# Single substitutions in a minibinder directed at a Strongyloidea WW domain

The target came from a WW domain-containing protein of Strongyloidea and had the sequence: MKEIKEFGSWSEQTSSSGRKYFYNRDTEVSQWEKPKEWREYEQRLAEQERLAAEQERLQQQVGHNFLLS

The starting design was a helical minibinder of 94 residues: GRRRDIRALRRWRRILVDILRNIDDVPRAQRSIAALIDAVDETGLTQVAYAFYTLNYALGLFSRDASAENRARARRQTRKARAAVDEGRRELNQ

Structure prediction before any mutation:
């Protein structure tokens, strides 16, 4: 999955010393932690990917059993 | 230690005053804030670090687009960074 560098008003930044942080252009907040809403979005995306992979595995298993029978 | 951090905060405050007085010399301001970030990242002064990051971002905007809006933002964030430094000093003196 491709890494995203922005989420809503948040963007990933790198300090002059190389430290990663997150910046919100609407609130002007800087913080080291990825915002909660961004993490939750990524978790939902990862779960959707797991469910799609499991569905594909089950469809392949059904097709395999049909061909062998 | 505490005393080393208090001395650093005094120096950083003087640098922030210089940035504010010379806001239109953006390369000078950018060099100054980069040095401040290098220094603060070696401390546990989290709120000061966040204020320096926000100031650095505002100076980047001003460097790319010298509008009145971006100038005002850079000045506002410099004053906020100075306030964060002042708060850090008060907390360490308790």
């Amino acid at each position: 999955m491709k890494e995203i560098k922005e989420f809503g008003s948040w963007s990933e930044q790198t300090s002059s010393s190389g430290r990663k942080y997150f910046y919100n252009r609407d609130t002007e907040v800087s913080q080291w932690e990825k915002p909660k809403e961004w993490r939750e979005y990524e978790q939902r995306l990862a779960e959707q990917e797991r469910l799609a992979a499991e569905q594909e595995r089950l469809q392949q298993q059904v097709g395999h059993n049909f061909l062998l029978s | 230690g505490r005393r080393r951090d208090i001395r650093a905060l005094r120096r950083w405050r003087r640098i922030l005053v210089d940035i504010l007085r010379n806001i239109d010399d953006v390369p000078r301001a950018q060099r100054s804030i980069a040095a401040l970030i290098d220094a603060v990242d070696e401390t546990g002064l989290t709120q000061v670090a966040y204020a320096f990051y926000t100031l650095n971002y505002a100076l980047g905007l001003f460097s790319r687009d010298a509008s009145a809006e971006n100038r005002a933002r850079a000045r506002r964030q410099t004053r906020k960074a100075r306030a964060a430094v002042d708060e850090g000093r008060r907390e360490l003196n308790q």

The site lay across the target's strands and adjoining loops. It combined an aromatic surface (Tyr21, Tyr23 and Trp32) with a run of serines (Ser15, Ser16 and Ser17), the polar Gln13, Ser30 and Gln31, and the charged Arg19, Glu28 and Glu33. At the outset, binder helix 3 covered the aromatic surface, helix 2 met the serine run, and helix 4 faced Glu28. All structures and outcomes described here were predicted by a model, and none was measured.

1. The first candidate carried T46D, in helix 3, where the threonine rested against the target's Trp32. It underperformed the starting design in silico by a wide margin and was set aside. The model could not place it reliably on the target, so no new contacts could be assigned. A charge beside the indole ring may have been more than the starting interface could accommodate.

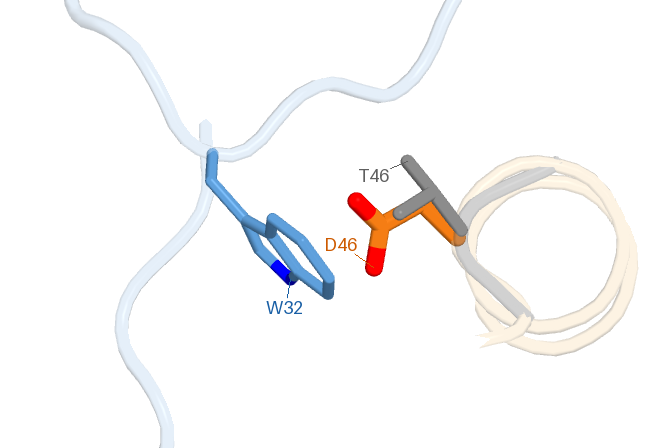
T46D beside target Trp32, with the variant overlaid on the earlier pose, the old side chain in gray, the new one in orange and the target in blue. Throughout, dashed lines are the polar contacts of just the one model drawn; the description keeps to bonds found in a majority of the models.

2. In helix 2, A34M replaced an alanine that made a backbone hydrogen bond with target Ser16. Predicted affinity fell steeply, and the alanine stayed. No dependable binding arrangement emerged, leaving the cause uncertain, although the much longer methionine may have crowded the serine run.

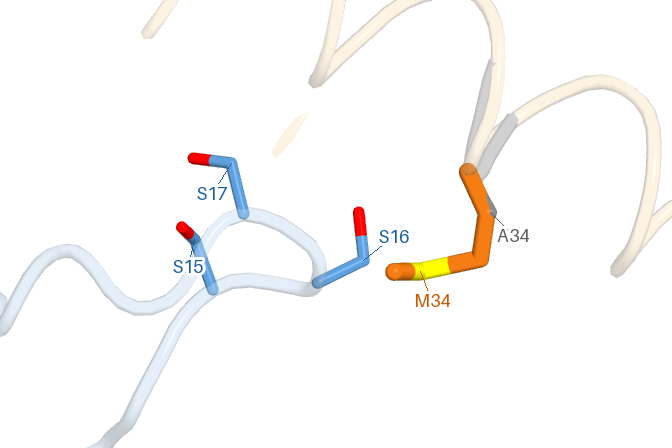
A34M, overlaid on the earlier pose, with target Ser15, Ser16 and Ser17.

3. T54A altered a helix 3 threonine that lay against target Glu28 and hydrogen-bonded to its backbone and to Ser30. The substitution was computed to be strongly unfavorable and was dropped. The model gave no trustworthy complex. Alanine has no hydroxyl, which suggests that the threonine's hydrogen bonds had helped to hold the helix on the target strand.

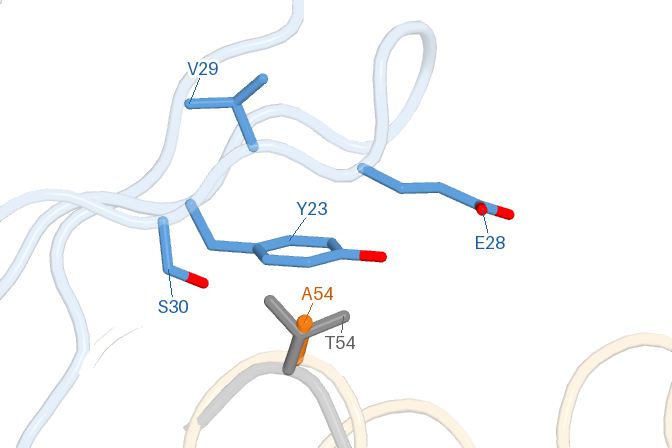
T54A with target Tyr23, Glu28, Val29 and Ser30.

4. In helix 4, Q77H exchanged a glutamine that hydrogen-bonded to target Glu28. This candidate outperformed the starting design in silico and became the working design. Histidine preserved the hydrogen bond and also settled against the glutamate. Its flat, less flexible ring probably supplied contact surface while still offering a donor to the carboxylate.

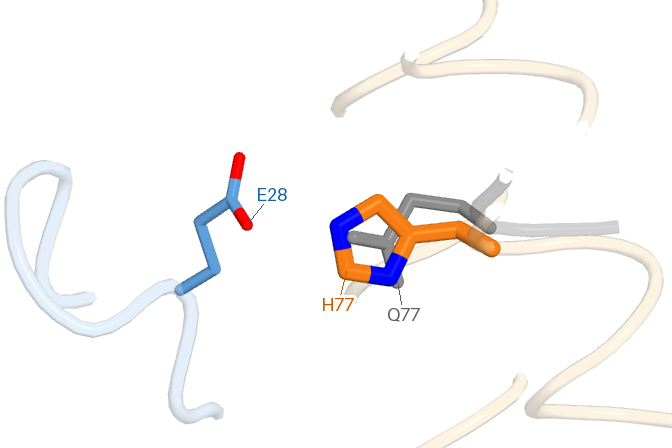
Q77H with target Glu28.

5. Y53V changed a helix 3 tyrosine that contacted target Ser15, Tyr21, Ser30 and Trp32 and hydrogen-bonded to the tryptophan. Predicted affinity rose, and the substitution joined Q77H in the working design. Valine kept only the packing against Tyr21 and Trp32. In helix 2, Ala34 lost its backbone bond with target Ser16, and Asp41 lost its bond to Ser15 and its packing against Arg19. These losses do not explain the gain, but a compact, branched side chain may have seated the helix more comfortably on the aromatic rings.

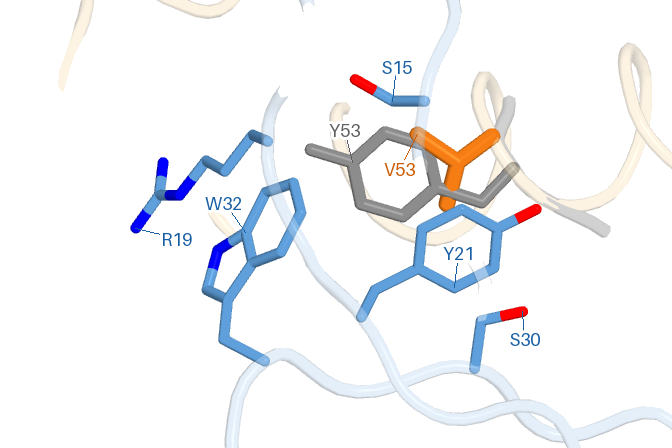
Y53V with target Ser15, Arg19, Tyr21, Ser30 and Trp32.

6. One turn along helix 3, N56Q lengthened an asparagine that only grazed target Ser16. The candidate was expected to be a stronger binder, so the working design took up this substitution too. Glutamine lay against Ser16 and hydrogen-bonded to its backbone and side chain. The extra methylene apparently brought the amide within reach of the loop.

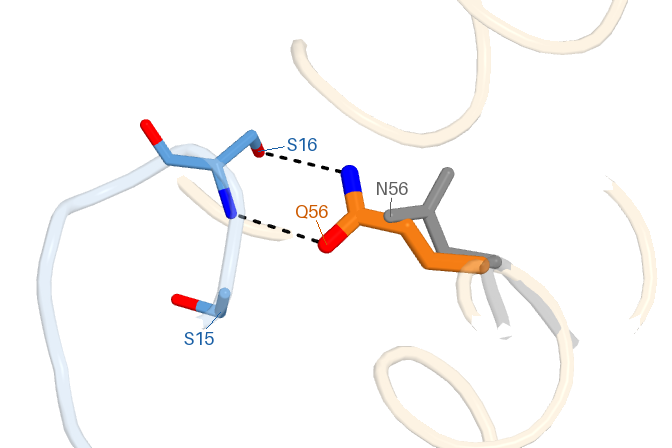
N56Q with target Ser15 and Ser16.

7. Y57F removed the hydroxyl from a helix 3 tyrosine that leaned on target Gln13 and Tyr23. Predicted affinity was essentially unchanged, and the working design kept its tyrosine. Phenylalanine touched the same residues, implying that the hydroxyl had contributed little.

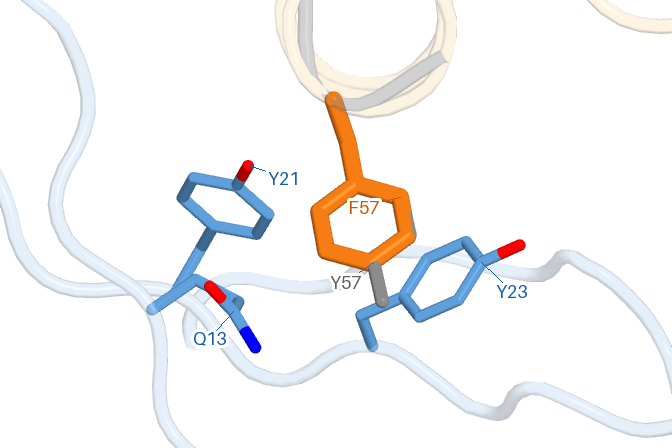
Y57F with target Gln13, Tyr21 and Tyr23.

8. With Q56E, an acid replaced the glutamine that contacted target Ser16 and bonded to its backbone and side chain. The change was computed to be roughly neutral and was not adopted. Glutamate reproduced those interactions. It matches glutamine in length and also accepts hydrogen bonds, so reach seemed to matter more than charge.

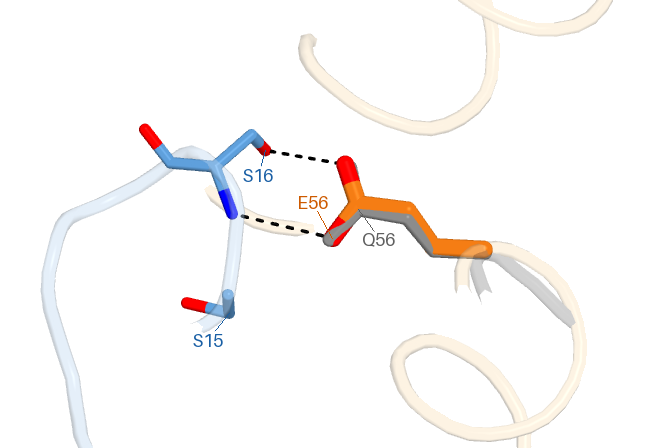
Q56E with target Ser15 and Ser16.

9. Y57H put a smaller, more polar ring in place of the tyrosine lying on target Gln13 and Tyr23. In silico the candidate was about level with the working design, which remained as it was. Histidine held on to Tyr23 but not Gln13, suggesting that the Gln13 contact was dispensable.

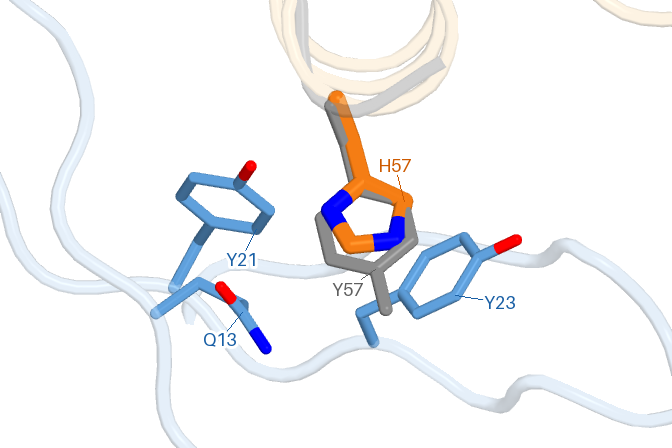
Y57H with target Gln13, Tyr21 and Tyr23.

10. Y50P replaced a helix 3 tyrosine that covered target Ser30, Gln31 and Trp32 and, in the working design, also hydrogen-bonded to Glu33 and the Trp32 backbone. By the model, this candidate was less likely to bind, and it was discarded. Proline merely brushed Ser30 and Trp32. Binder Val53 lost its packing against Trp32, and Arg73 took over from His77 in pressing against target Glu28. The lost surface probably contributed, as may proline's tendency to distort a helix, since it lacks a backbone amide hydrogen.

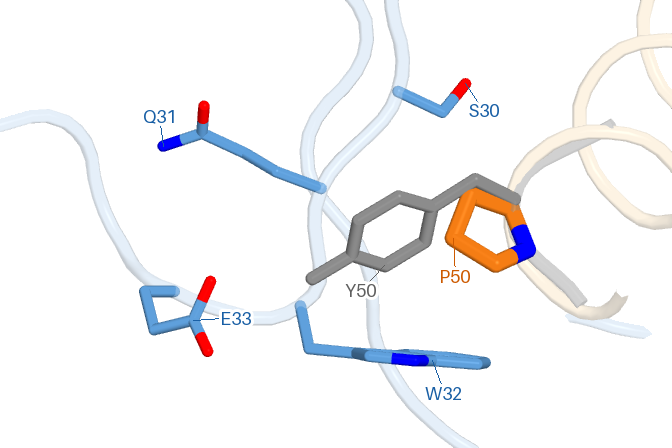
Y50P with target Ser30, Gln31, Trp32 and Glu33.

11. V53A shortened the valine that sat against target Tyr21 and Trp32 and by now made a backbone hydrogen bond with Tyr21. Predicted affinity fell, so valine was retained. Alanine preserved the interactions with Tyr21 but no longer reached Trp32, while binder Ile37 gained contact with target Ser15. Taken with the tyrosine result, this pointed to an intermediate optimum in size, just large enough to span the two target rings.

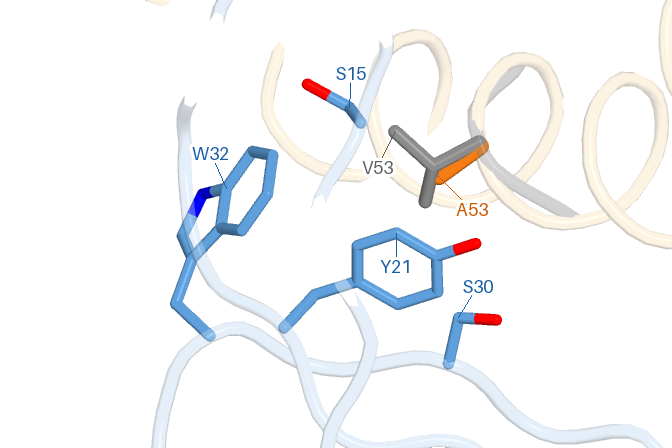
V53A with target Ser15, Tyr21, Ser30 and Trp32.

12. In helix 4, R76H replaced an arginine that formed a salt bridge with target Glu28. The model registered little difference, and the substitution was not carried forward. Histidine made no lasting contact with the target, and the neighboring His77 ceased to pack against Glu28. The bridge may have been redundant because binder Arg73 also paired with that glutamate.

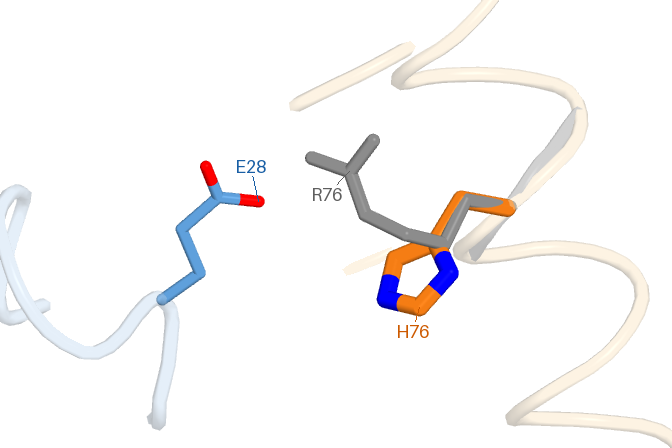
R76H with target Glu28.

13. T46D was next introduced into the working design, where the threonine made only glancing contact with target Trp32. This time it was computed to be about neutral, and threonine remained. Aspartate hydrogen-bonded to Trp32, while binder Tyr50 lost its bond to that residue's backbone, so gain and loss may have canceled. The contrast with the first candidate suggested that the intervening substitutions had made the interface more tolerant at this position.

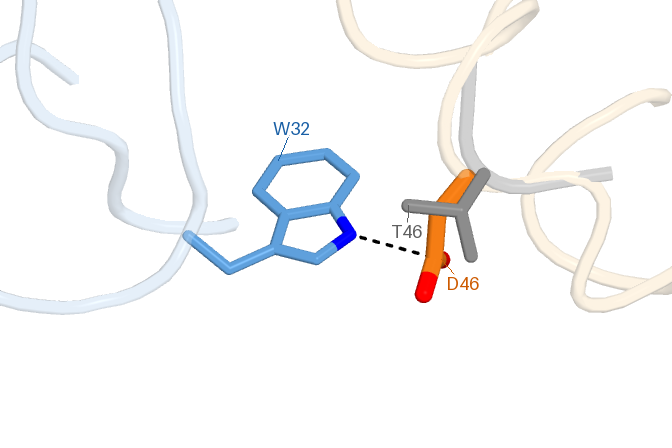
T46D in the working design, with target Trp32.

14. I37R placed a long, charged side chain in helix 2, where isoleucine had lightly touched target Ser15, Ser16 and Ser17. The result was expected to be a much weaker binder and was rejected. Arginine pressed against Ser16 and Ser17. Binder Gln56 gained contact with Ser15 but lost its bond to the Ser16 side chain, and binder Tyr50 lost its bond to Glu33. Added bulk at the loop probably disturbed the fit of helix 3, and a positive charge near target Arg19 may also have been costly.

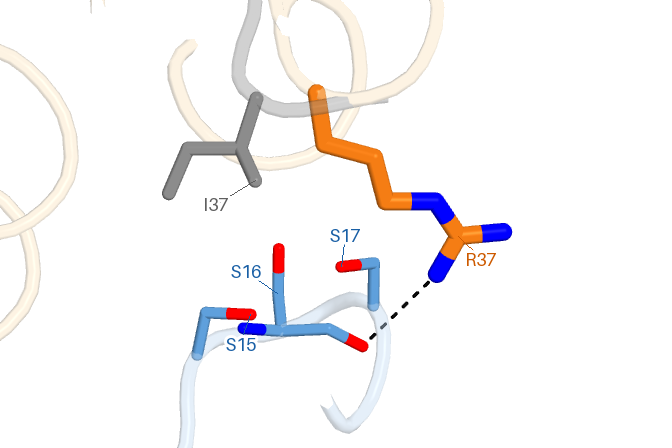
I37R with target Ser15, Ser16 and Ser17.

15. Y50M substituted a flexible, nonpolar chain for the tyrosine that lay over target Ser30, Gln31 and Trp32 and bonded to Glu33 and the Trp32 backbone. Predicted affinity held about steady, and the working design was unchanged. Methionine covered the same residues without the hydrogen bonds. Binder Val53 gained contact with target Ser15, and Arg73 replaced His77 in packing against Glu28. Nonpolar coverage therefore appeared sufficient here.

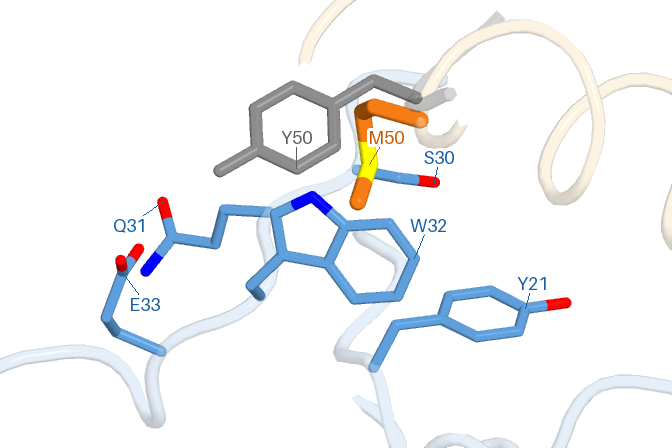
Y50M with target Tyr21, Ser30, Gln31, Trp32 and Glu33.

16. Y50V exchanged the same tyrosine, with its contacts from target Ser30 to Glu33, for a short, branched residue. The candidate performed much like the working design in silico and did not replace it. Valine rested on Ser30 and Trp32, and new packing appeared between binder Val53, Thr54 and Arg73 and target Ser15, Tyr23 and Glu28, respectively. These adjustments may have offset the smaller side chain, and the proline result seemed unlikely to reflect size alone.

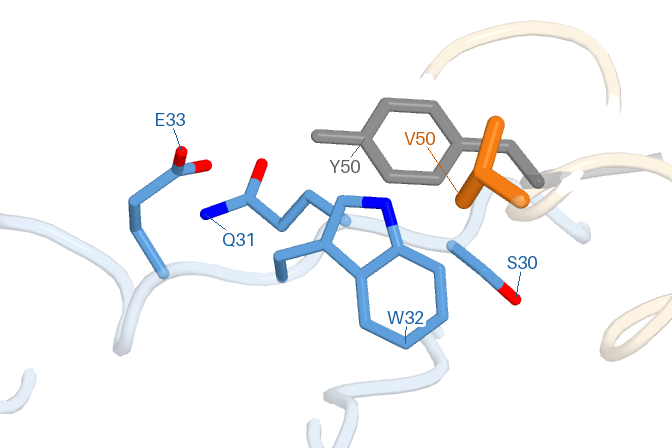
Y50V with target Ser30, Gln31, Trp32 and Glu33.

17. R76Y set an aromatic ring in place of the helix 4 arginine paired with target Glu28. By the model, binding was about as likely as before, and arginine was kept. Tyrosine found no persistent partner on the target. As with histidine, the salt bridge from this position appeared expendable.

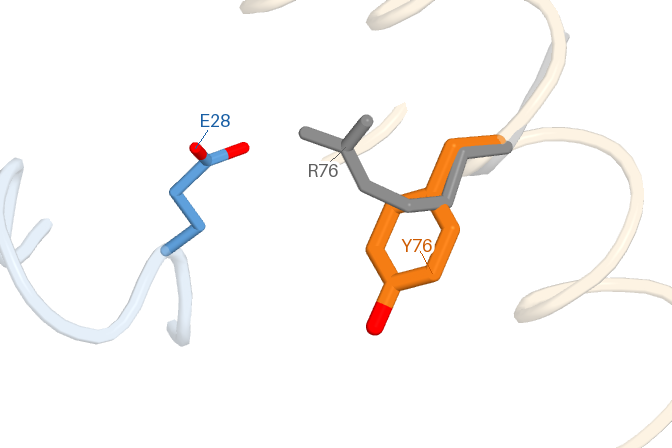
R76Y with target Glu28.

The best design overall was the sixth candidate, which combined Q77H, Y53V and N56Q. Its interface was modelled with confidence, and it was predicted to bind far more strongly than the starting design.

Its sequence was: GRRRDIRALRRWRRILVDILRNIDDVPRAQRSIAALIDAVDETGLTQVAYAFVTLQYALGLFSRDASAENRARARRHTRKARAAVDEGRRELNQ

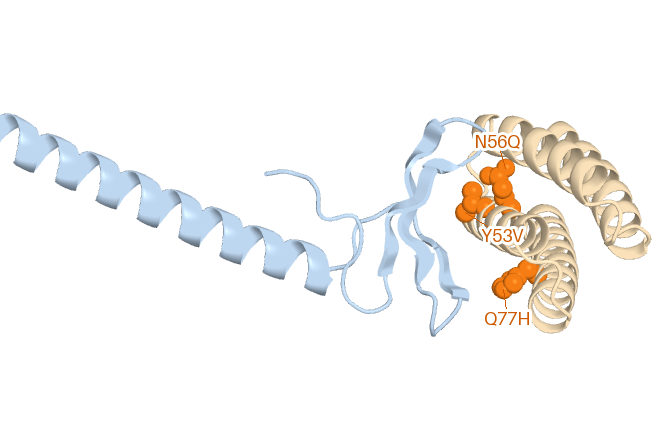
The whole final complex, with the target in pale blue, the binder in pale orange, and the substituted Val53, Gln56 and His77 side chains as orange spheres.

The predictions favored an interface carried mainly by binder helix 3. At position 53 they preferred a compact hydrophobic side chain spanning target Tyr21 and Trp32, with valine ahead of both tyrosine and alanine. At position 54 they favored keeping the threonine that bonded to target Ser30, although alanine was the only alternative examined. Position 56 called for a polar side chain long enough to reach target Ser16, either glutamine or glutamate. There was more freedom at position 50, where tyrosine, methionine and valine all packed against target Ser30 and Trp32, and at position 57, where each ring tested lay against Tyr23.

On the flanks, the model favored histidine over glutamine at binder position 77, where it both bonded to and packed against target Glu28. Binder Arg76 was replaceable, whereas Asp41, Ala49 and Arg73 made contacts in the final complex but were never varied. The predictions argued against proline at position 50 and called for caution with aspartate at position 46, whose effect depended on the rest of the binder. They also strongly disfavored the longer side chains tried in helix 2, methionine at 34 and arginine at 37, which suggests leaving room around the target's serine run.